Recognition of a putative tRNA methyltransferase by a helical minibinder

A binding site built largely from loops poses an awkward chemical problem: charged side chains, exposed backbone and scattered hydrophobic groups must all be matched by a fairly rigid partner. Here that site belonged to a putative tRNA (cytidine(34)-2'-O)-methyltransferase, and the partner was an 85-residue minibinder. All structures and outcomes described were computed, and none was measured.

Target sequence: MPLNVVLVEPEIPQNTGNIARTCVLTGSRLHLVKPLGFSIDEKDVRRAGLDYWPLLDLTVYENLQEFLEKHKGKKFYLATTRANKYYHEVKYEDEAFLIFGKETTGLPQWLIDEYYEDCIRIPMHEKILWRSLNLSNSVAIIVYEALKQLGFPNMR

Starting binder: MTKKEREKKELEEMKKKLNAMWELFEKIAKPELKELKAYMKEHGASGEEQNFLYAEFLDARSVFKNALDEGFIQYYKLKKEYEAQ

This is the structural model for those sequences.
Amino acid sequence: MPLNVVLVEPEIPQNTGNIARTCVLTGSRLHLVKPLGFSIDEKDVRRAGLDYWPLLDLTVYENLQEFLEKHKGKKFYLATTRANKYYHEVKYEDEAFLIFGKETTGLPQWLIDEYYEDCIRIPMHEKILWRSLNLSNSVAIIVYEALKQLGFPNMR
Amino acid sequence: MTKKEREKKELEEMKKKLNAMWELFEKIAKPELKELKAYMKEHGASGEEQNFLYAEFLDARSVFKNALDEGFIQYYKLKKEYEAQ
């Protein structure tokens, strides 16, 4: 029943470390698509992940094309502020791939175009125009909505 | 040109413009911030002045990004309506 969290070209080590902890504690797989803005062995990534790194089911891909080819036919949900559908309005399938972009510019537009019907967004305050949610918070919100719909398998 | 053909051409032009503006935004992301910081430092801006200008630049950049996001949202809504005809 593991969900798959995918970070495409993440830039900030603290976010990836926090997300790794979320993945371990939810039994989710973590997928990192290069280039990364940091080394996985970097102090800030390791500190945020603490003792969770040895428990993490982690896969690293050289680029987005490699990831897409390896997971052709899988169910994708793309988190983007350009989506028309809210994250809570879609039905999450078992072993879903939840795909998140880099902190600065999000997912590449060509990917959004190709998978637009699978794009979802988190609603945010309508008058806050200069900021969006931190990447690790966005991951946690969507992972837990998907888990809620799937009944929190193997979780207490 | 038929009405439907005109609408399709208008959608394509809207998408081209949005893509062009997004490409411009991507150019002013991290590399442009590095250049701005280097320029301010080279011209003697204090740390406090650098922090203030950098914060204002980030806020303006985020407003620009949000406007582009709304444009893409509208494009996809119009595209879906066109395809339903």
């Amino acid at each position: 029943m593991p969900l798959n969290v995918v970070l495409v070209e993440p830039e900030i080590p603290q976010n990836t470390g926090n997300i790794a902890r979320t993945c371990v504690l939810t039994g989710s797989r973590l997928h990192l698509v290069k280039p990364l803005g940091f080394s996985i062995d970097e102090k800030d990534v390791r500190r945020a992940g603490l003792d969770y790194w040895p428990l993490l089911d982690l896969t690293v891909y050289e680029n987005l094309q490699e990831f897409l080819e390896k997971h052709k036919g899988k169910k994708f949900y793309l988190a983007t502020t350009r989506a028309n559908k809210y994250y809570h309005e879609v039905k999450y399938e078992d072993e879903a791939f939840l795909i998140f972009g880099k902190e600065t510019t999000g997912l590449p537009q060509w990917l959004i175009d190709e998978y637009y019907e699978d794009c979802i967004r988190i609603p945010m305050h309508e008058k806050i125009l200069w900021r969006s949610l931190n990447l690790s918070n966005s991951v946690a919100i969507i992972v837990y909505e998907a888990l809620k719909q799937l009944g929190f398998p193997n979780m207490r | 040109m038929t009405k439907k053909e005109r609408e399709k051409k208008e959608l394509e032009e809207m998408k081209k413009k949005l893509n062009a503006m997004w490409e411009l935004f991507e150019k002013i992301a991290k590399p442009e911030l590095k250049e701005l910081k280097a320029y301010m430092k080279e011209h003697g801006a204090s740390g406090e002045e650098q922090n203030f200008l950098y914060a204002e630049f980030l806020d303006a950049r985020s407003v620009f990004k949000n406007a582009l996001d709304e444009g893409f949202i509208q494009y996809y809504k119009l595209k879906k309506e066109y395809e339903a005809q």

Each variant was made from, and compared with, the best design so far, called the template. Residues belong to the binder unless assigned to the target.

1. D69E lengthened Asp69 in helix 2, which hydrogen-bonded to target Thr81 and both packed and formed a salt bridge with target Arg82. In silico, affinity declined sharply relative to the template. No reliable pose emerged. Since the charge was preserved, the extra methylene probably misplaced the carboxylate.

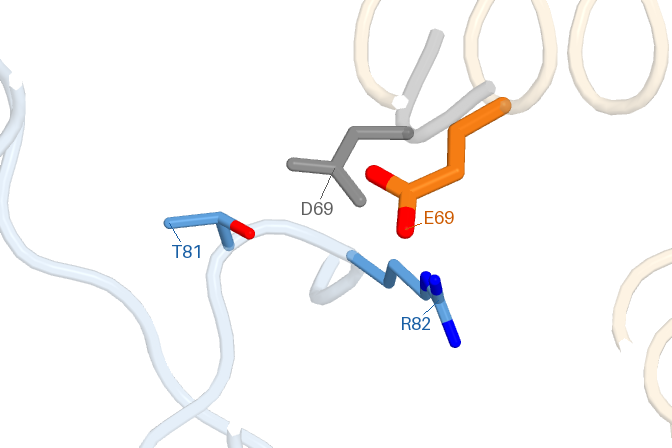
D69E near target Thr81 and Arg82, laid onto the template's pose, with the old side chain gray, the new one orange and target residues blue. Throughout, dashed lines are the polar contacts of just the one model drawn; only those that persist from model to model count as bonds in the text.

2. K15G removed the side chain of Lys15 in helix 1, the salt-bridge partner of target Asp113. The prediction flagged a possible loss of affinity. The binder could not be placed with confidence. Losing the ion pair may have been responsible, although glycine also tends to destabilize helices.

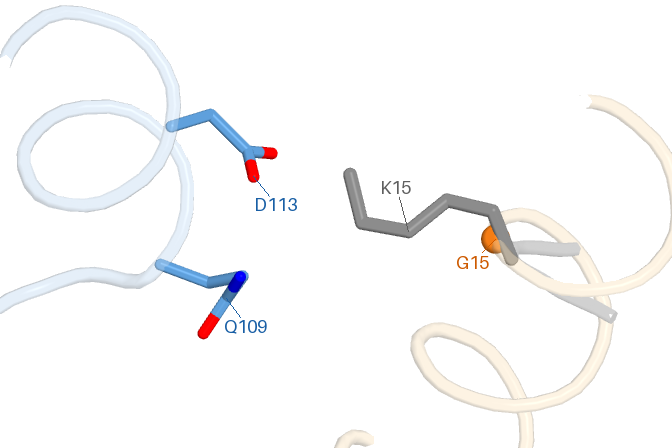
K15G with target Gln109 and Asp113.

3. K15E/F72R/Y76R replaced Lys15 and two aromatics of helix 2. Phe72 lay against target Arg82 and Gln109, while Tyr76 hydrogen-bonded to target Gln109 and Asp113 and rested on target Tyr116. According to the prediction, the variant bound far worse than the template. Its pose was uncertain. Like charges facing target Asp113 and Arg82, or the loss of both rings, could have contributed.

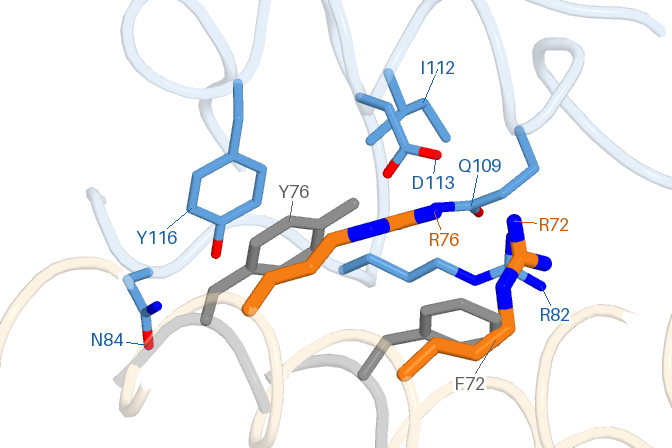
F72R and Y76R, laid onto the template's pose, near target Arg82, Gln109, Asp113 and Tyr116.

4. L68I exchanged Leu68, a helix 2 residue without steady target contact, for its isomer. The computed call was improved binding, and the variant became the template. Ile68 only grazed target Arg82, but the backbone of Ile73 gained a hydrogen bond to target Asn84, suggesting a small adjustment in how the helix sat.

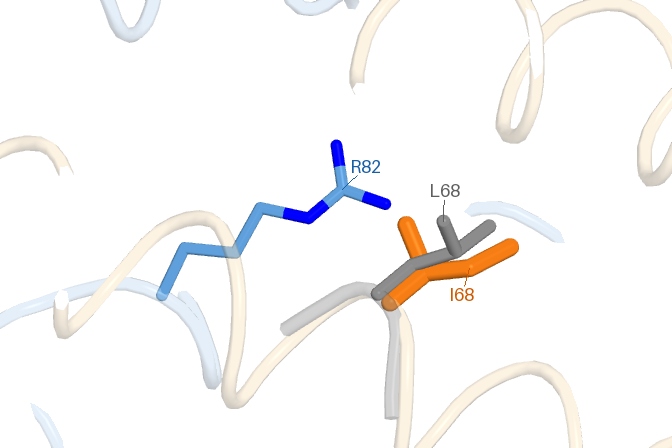
L68I with target Arg82.

5. D69Q put a neutral amide in place of the carboxylate that engaged target Thr81 and Arg82. Modelled affinity fell far below that of the template, and no dependable pose was found. Glutamine shares glutamate's extra length and also lacks the charge, so both results pointed to a need for aspartate's short reach.

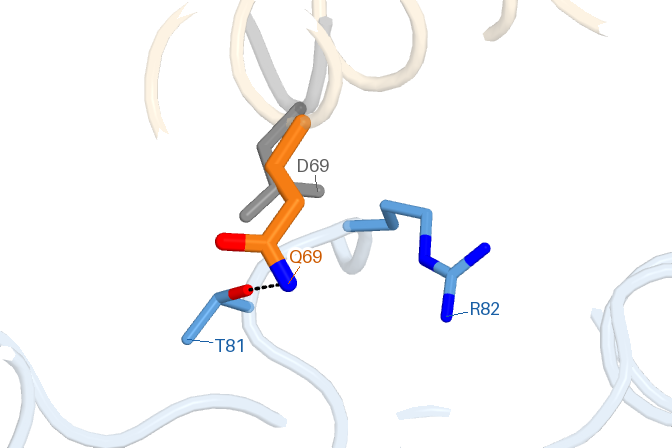
D69Q with target Thr81 and Arg82.

6. F25V/D69E/I73K altered Asp69 along with Phe25, which packed from helix 1 on target Thr105, and Ile73, which touched target Arg82 and Asn84. A large affinity loss was flagged in the prediction. The complex had no well-defined arrangement. D69E had been very costly alone, so little could be inferred about the other swaps.

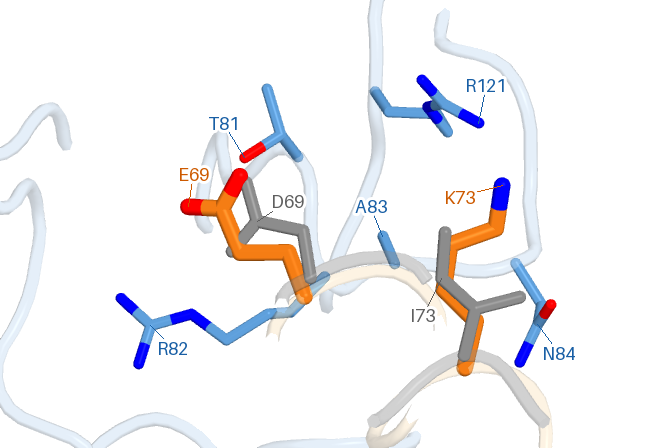
I73K and D69E near target Thr81, Arg82, Asn84 and Arg121.

7. N66L/F72Y/I73L changed Asn66, hydrogen-bonded from helix 2 to the backbone of target Leu129, and two neighbors of target Arg82, Phe72 and Ile73. The variant was predicted to bind worse than the template. Leu66 merely packed on target Leu129, and Val63 lost contact with target Leu129 and Trp130. Tyr72 kept the old ring's partners, while Leu73 additionally reached target Ala83 and Arg121. The lost hydrogen bond was one plausible cost, though no swap was isolated here.

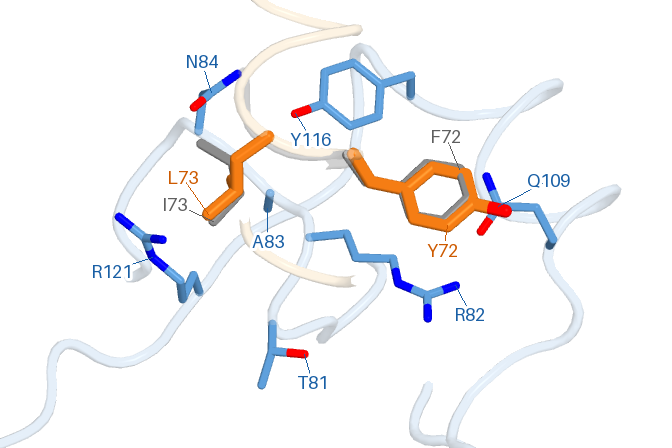
I73L and F72Y near target Arg82, Ala83, Asn84, Gln109 and Arg121.

8. N19D/W22Q/F72Y combined the swap at Phe72 with two in helix 1, where Asn19 brushed target Gln109 and Trp22 covered target Arg82 and Thr105. Computed binding was essentially unchanged, and the template stayed. Gln22 hydrogen-bonded to target Arg82, and Tyr72 preserved the ring's packing. However, Asp19 sat near the like charge of target Asp113, and Tyr76 lost its bond to target Gln109. Gains and losses may have cancelled.

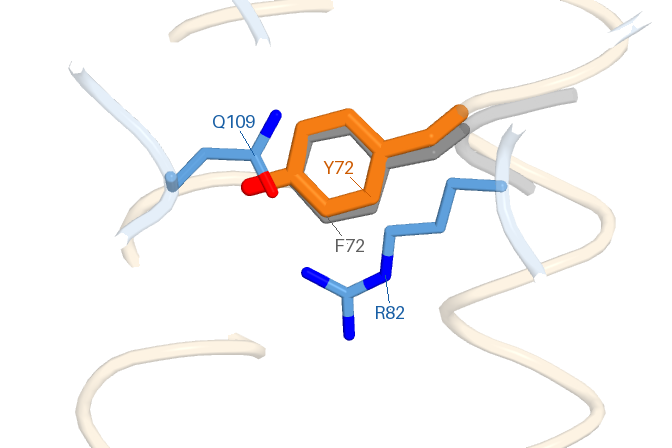
F72Y with target Arg82 and Gln109.

9. K37Y replaced Lys37 of helix 1, which then had no steady contact with the target. In silico, affinity was on par with the template, which was retained. Tyr37 found no lasting partner either, presumably explaining the indifference.

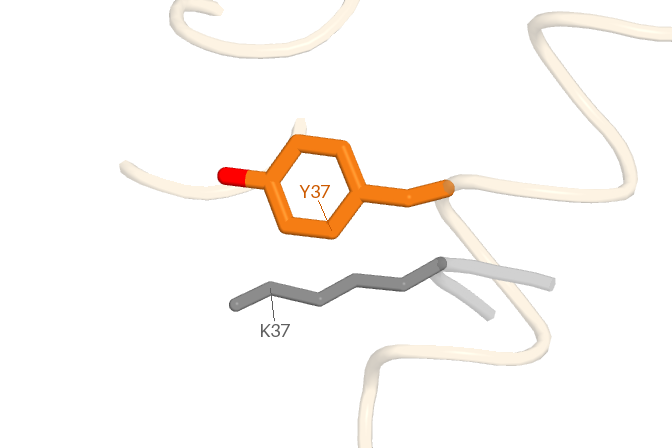
K37Y, with the old binder laid onto the new pose and no target residue close enough to be drawn.

10. K65H/F72K/I73Q changed Lys65 of helix 2, hydrogen-bonded to target Thr81, together with Phe72 and Ile73, both packed on target Arg82. The prediction signalled a large drop in affinity. No credible pose resulted. Stripping hydrophobic cover from that arginine and setting a lysine beside it offered a likely, but unseparated, explanation.

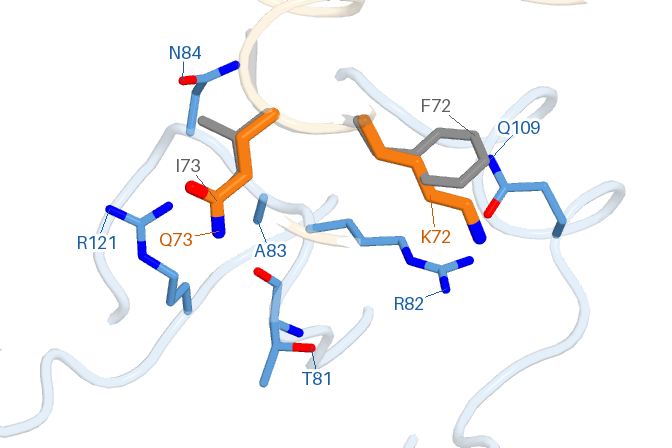
I73Q and F72K, laid onto the template's pose, near target Arg82, Asn84 and Gln109.

11. G47S/S62N/F72Y involved three helix 2 residues: Gly47, without steady contact, Ser62, against target Trp130, and Phe72, against target Arg82 and Gln109. According to the prediction, the variant bound better, and it became the template. Ser47 made no steady contact, Asn62 and Tyr72 kept their predecessors' partners, and Asp69 gained packing on target Thr81. These modest changes neither clearly explained the gain nor singled out a swap.

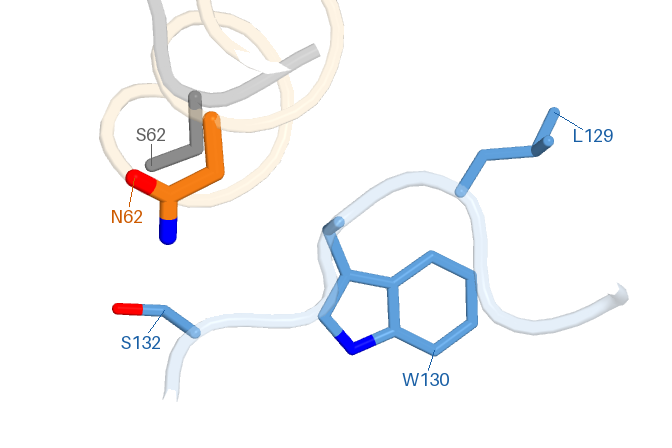
S62N with target Leu129, Trp130 and Ser132.

12. I73L moved the branch point of Ile73, which now packed on target Arg82 and Arg121 and kept its backbone bond to target Asn84. The computed call was weakened binding relative to the template. Leu73 added packing on target Ala83 and Asn84, but Asp69 lost packing on target Thr81, as did Tyr76 on target Ile112. Leucine's shape apparently won local contacts at its neighbors' expense.

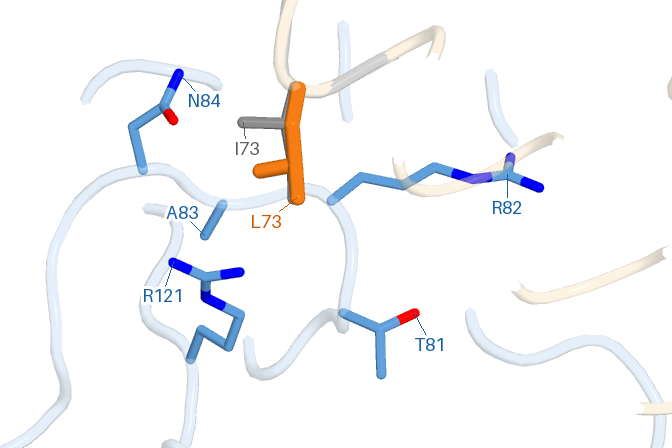
I73L with target Thr81, Arg82, Ala83, Asn84 and Arg121.

13. W22Y/A29Y/Y72Q changed Trp22, on target Arg82 and Thr105, Ala29, which grazed target Thr104 from helix 1, and Tyr72, on target Arg82 and Gln109. In silico, affinity declined steeply from the template's. Tyr22 retained only target Arg82, Tyr29 had no steady partner, and Ile73 lost its bond to target Asn84. Gln72 kept its packing and added a hydrogen bond to target Gln109, Glu26 paired with target Lys102, and Asn62 reached target Arg131. These additions perhaps could not offset the reduced aromatic surface around target Arg82.

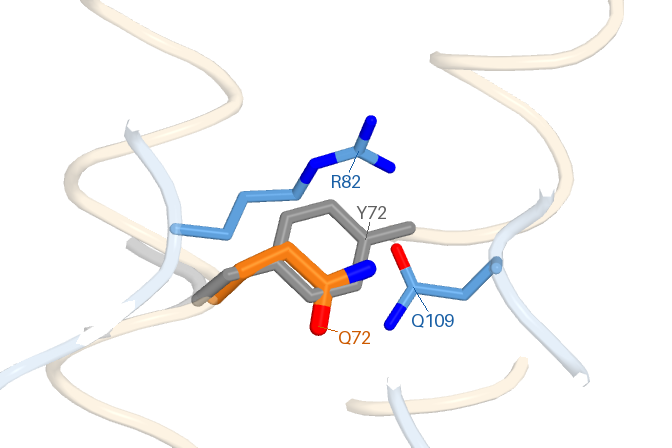
Y72Q with target Arg82 and Gln109.

14. N66Q/D69Y/I73W enlarged Asn66, by then bonded to the backbone of target Leu129 and Arg131, as well as Asp69 and Ile73, which bordered target Arg82. The model flagged a severe loss of affinity and gave no trustworthy pose. Removing Asp69 may have sufficed, with crowding a possible further cost.

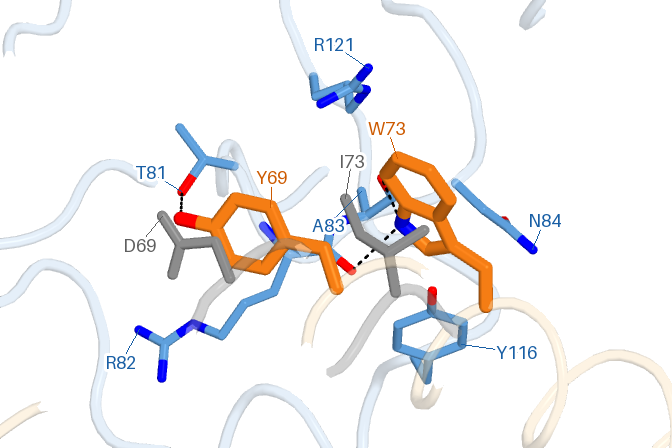
I73W and D69Y near target Thr81, Arg82, Asn84 and Arg121.

15. N51Q/N62A/I73T altered Asn51 of helix 2, which lacked steady contact, Asn62, on target Trp130, and Ile73, on target Arg82 and Arg121. The variant was predicted to bind better and became the template. Gln51 packed on target Gln14, and Ala62 on target Trp130 and Arg131. Thr73 hydrogen-bonded to the backbone of target Thr81 and Arg82 while retaining the bond to target Asn84. Ser47 and Asn66 gained bonds to target Gln14 and Ser132, respectively. Lys65 traded its bond to target Thr81 for packing on target Thr105, and Val63 left target Leu129. Threonine plausibly helped by combining isoleucine's β-branching with a hydroxyl, but credit belonged to the swaps jointly.

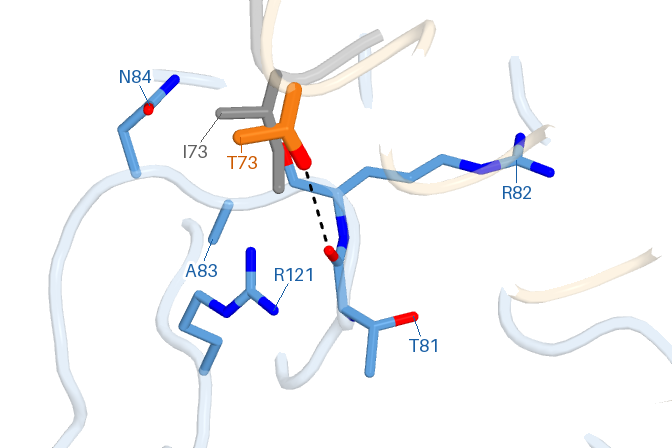
I73T with target Thr81, Arg82, Ala83, Asn84 and Arg121.

16. Q50D/Y54F/L58G changed three successive turns of helix 2. Gln50 hydrogen-bonded to target Gln14 and Asp44, Tyr54 lay on target Ile12 and Pro13, and Leu58 on target Glu103 and Thr104. Computed binding was greatly weakened relative to the template. Asp50 only skimmed target Ile12 and Gln14, and Phe54 and Gly58 had no steady contacts. Although Val63 regained target Leu129, Ser47 lost its bond to target Gln14, and Lys37 lost bonds it had acquired to the backbone of target Glu11 and Gly37. This end of the interface seemed to have loosened as a whole.

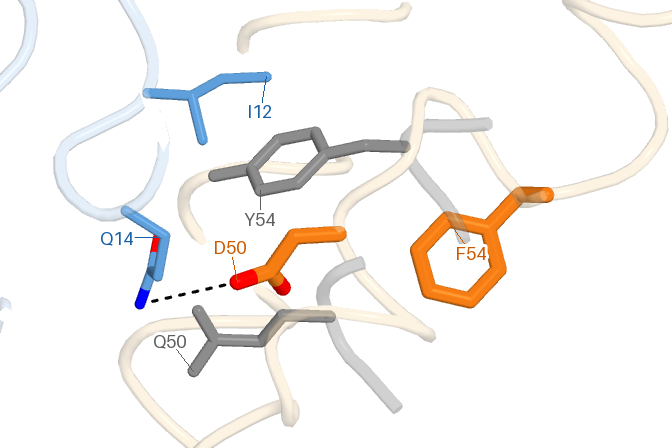
Q50D and Y54F near target Ile12 and Gln14, with the old binder laid onto the new pose.

Variant 15 was the best design overall, carrying G47S/N51Q/S62A/L68I/F72Y/I73T relative to the start. Its predicted binding was far better than the starting binder's, and its interface was modelled with confidence.

Final binder: MTKKEREKKELEEMKKKLNAMWELFEKIAKPELKELKAYMKEHGASSEEQQFLYAEFLDARAVFKNAIDEGYTQYYKLKKEYEAQ

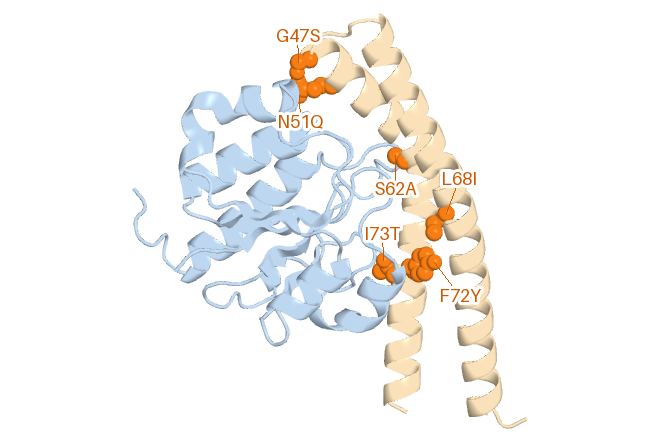
The final complex, with the target pale blue, the binder pale orange and side chains that differ from the start as orange spheres.

The predictions favored a close fit around target Thr81 and Arg82: aspartate at binder position 69, an aromatic ring at 72 and a β-branched residue at 73, with threonine able to bond to the loop backbone. Trp22 added cover, although glutamine was tolerated there in one combination. Near target Asp113, they favored the positive charge of Lys15, accompanied in the best design by the ring and hydroxyl of Tyr76.

On weaker evidence from combined swaps, they favored Asn66 bonding to the target's Leu129–Ser132 loop, a small residue at 62 against target Trp130, and Gln50, Tyr54 and Leu58 holding the far end, with Ser47 and Gln51 meeting target Gln14. Isoleucine was preferred to leucine at 68 despite little direct contact.

The predictions disfavored longer side chains at 69, glycine at 15 and leucine at 73, as well as combinations that put a positive charge beside target Arg82 or trimmed positions 50, 54 and 58 together.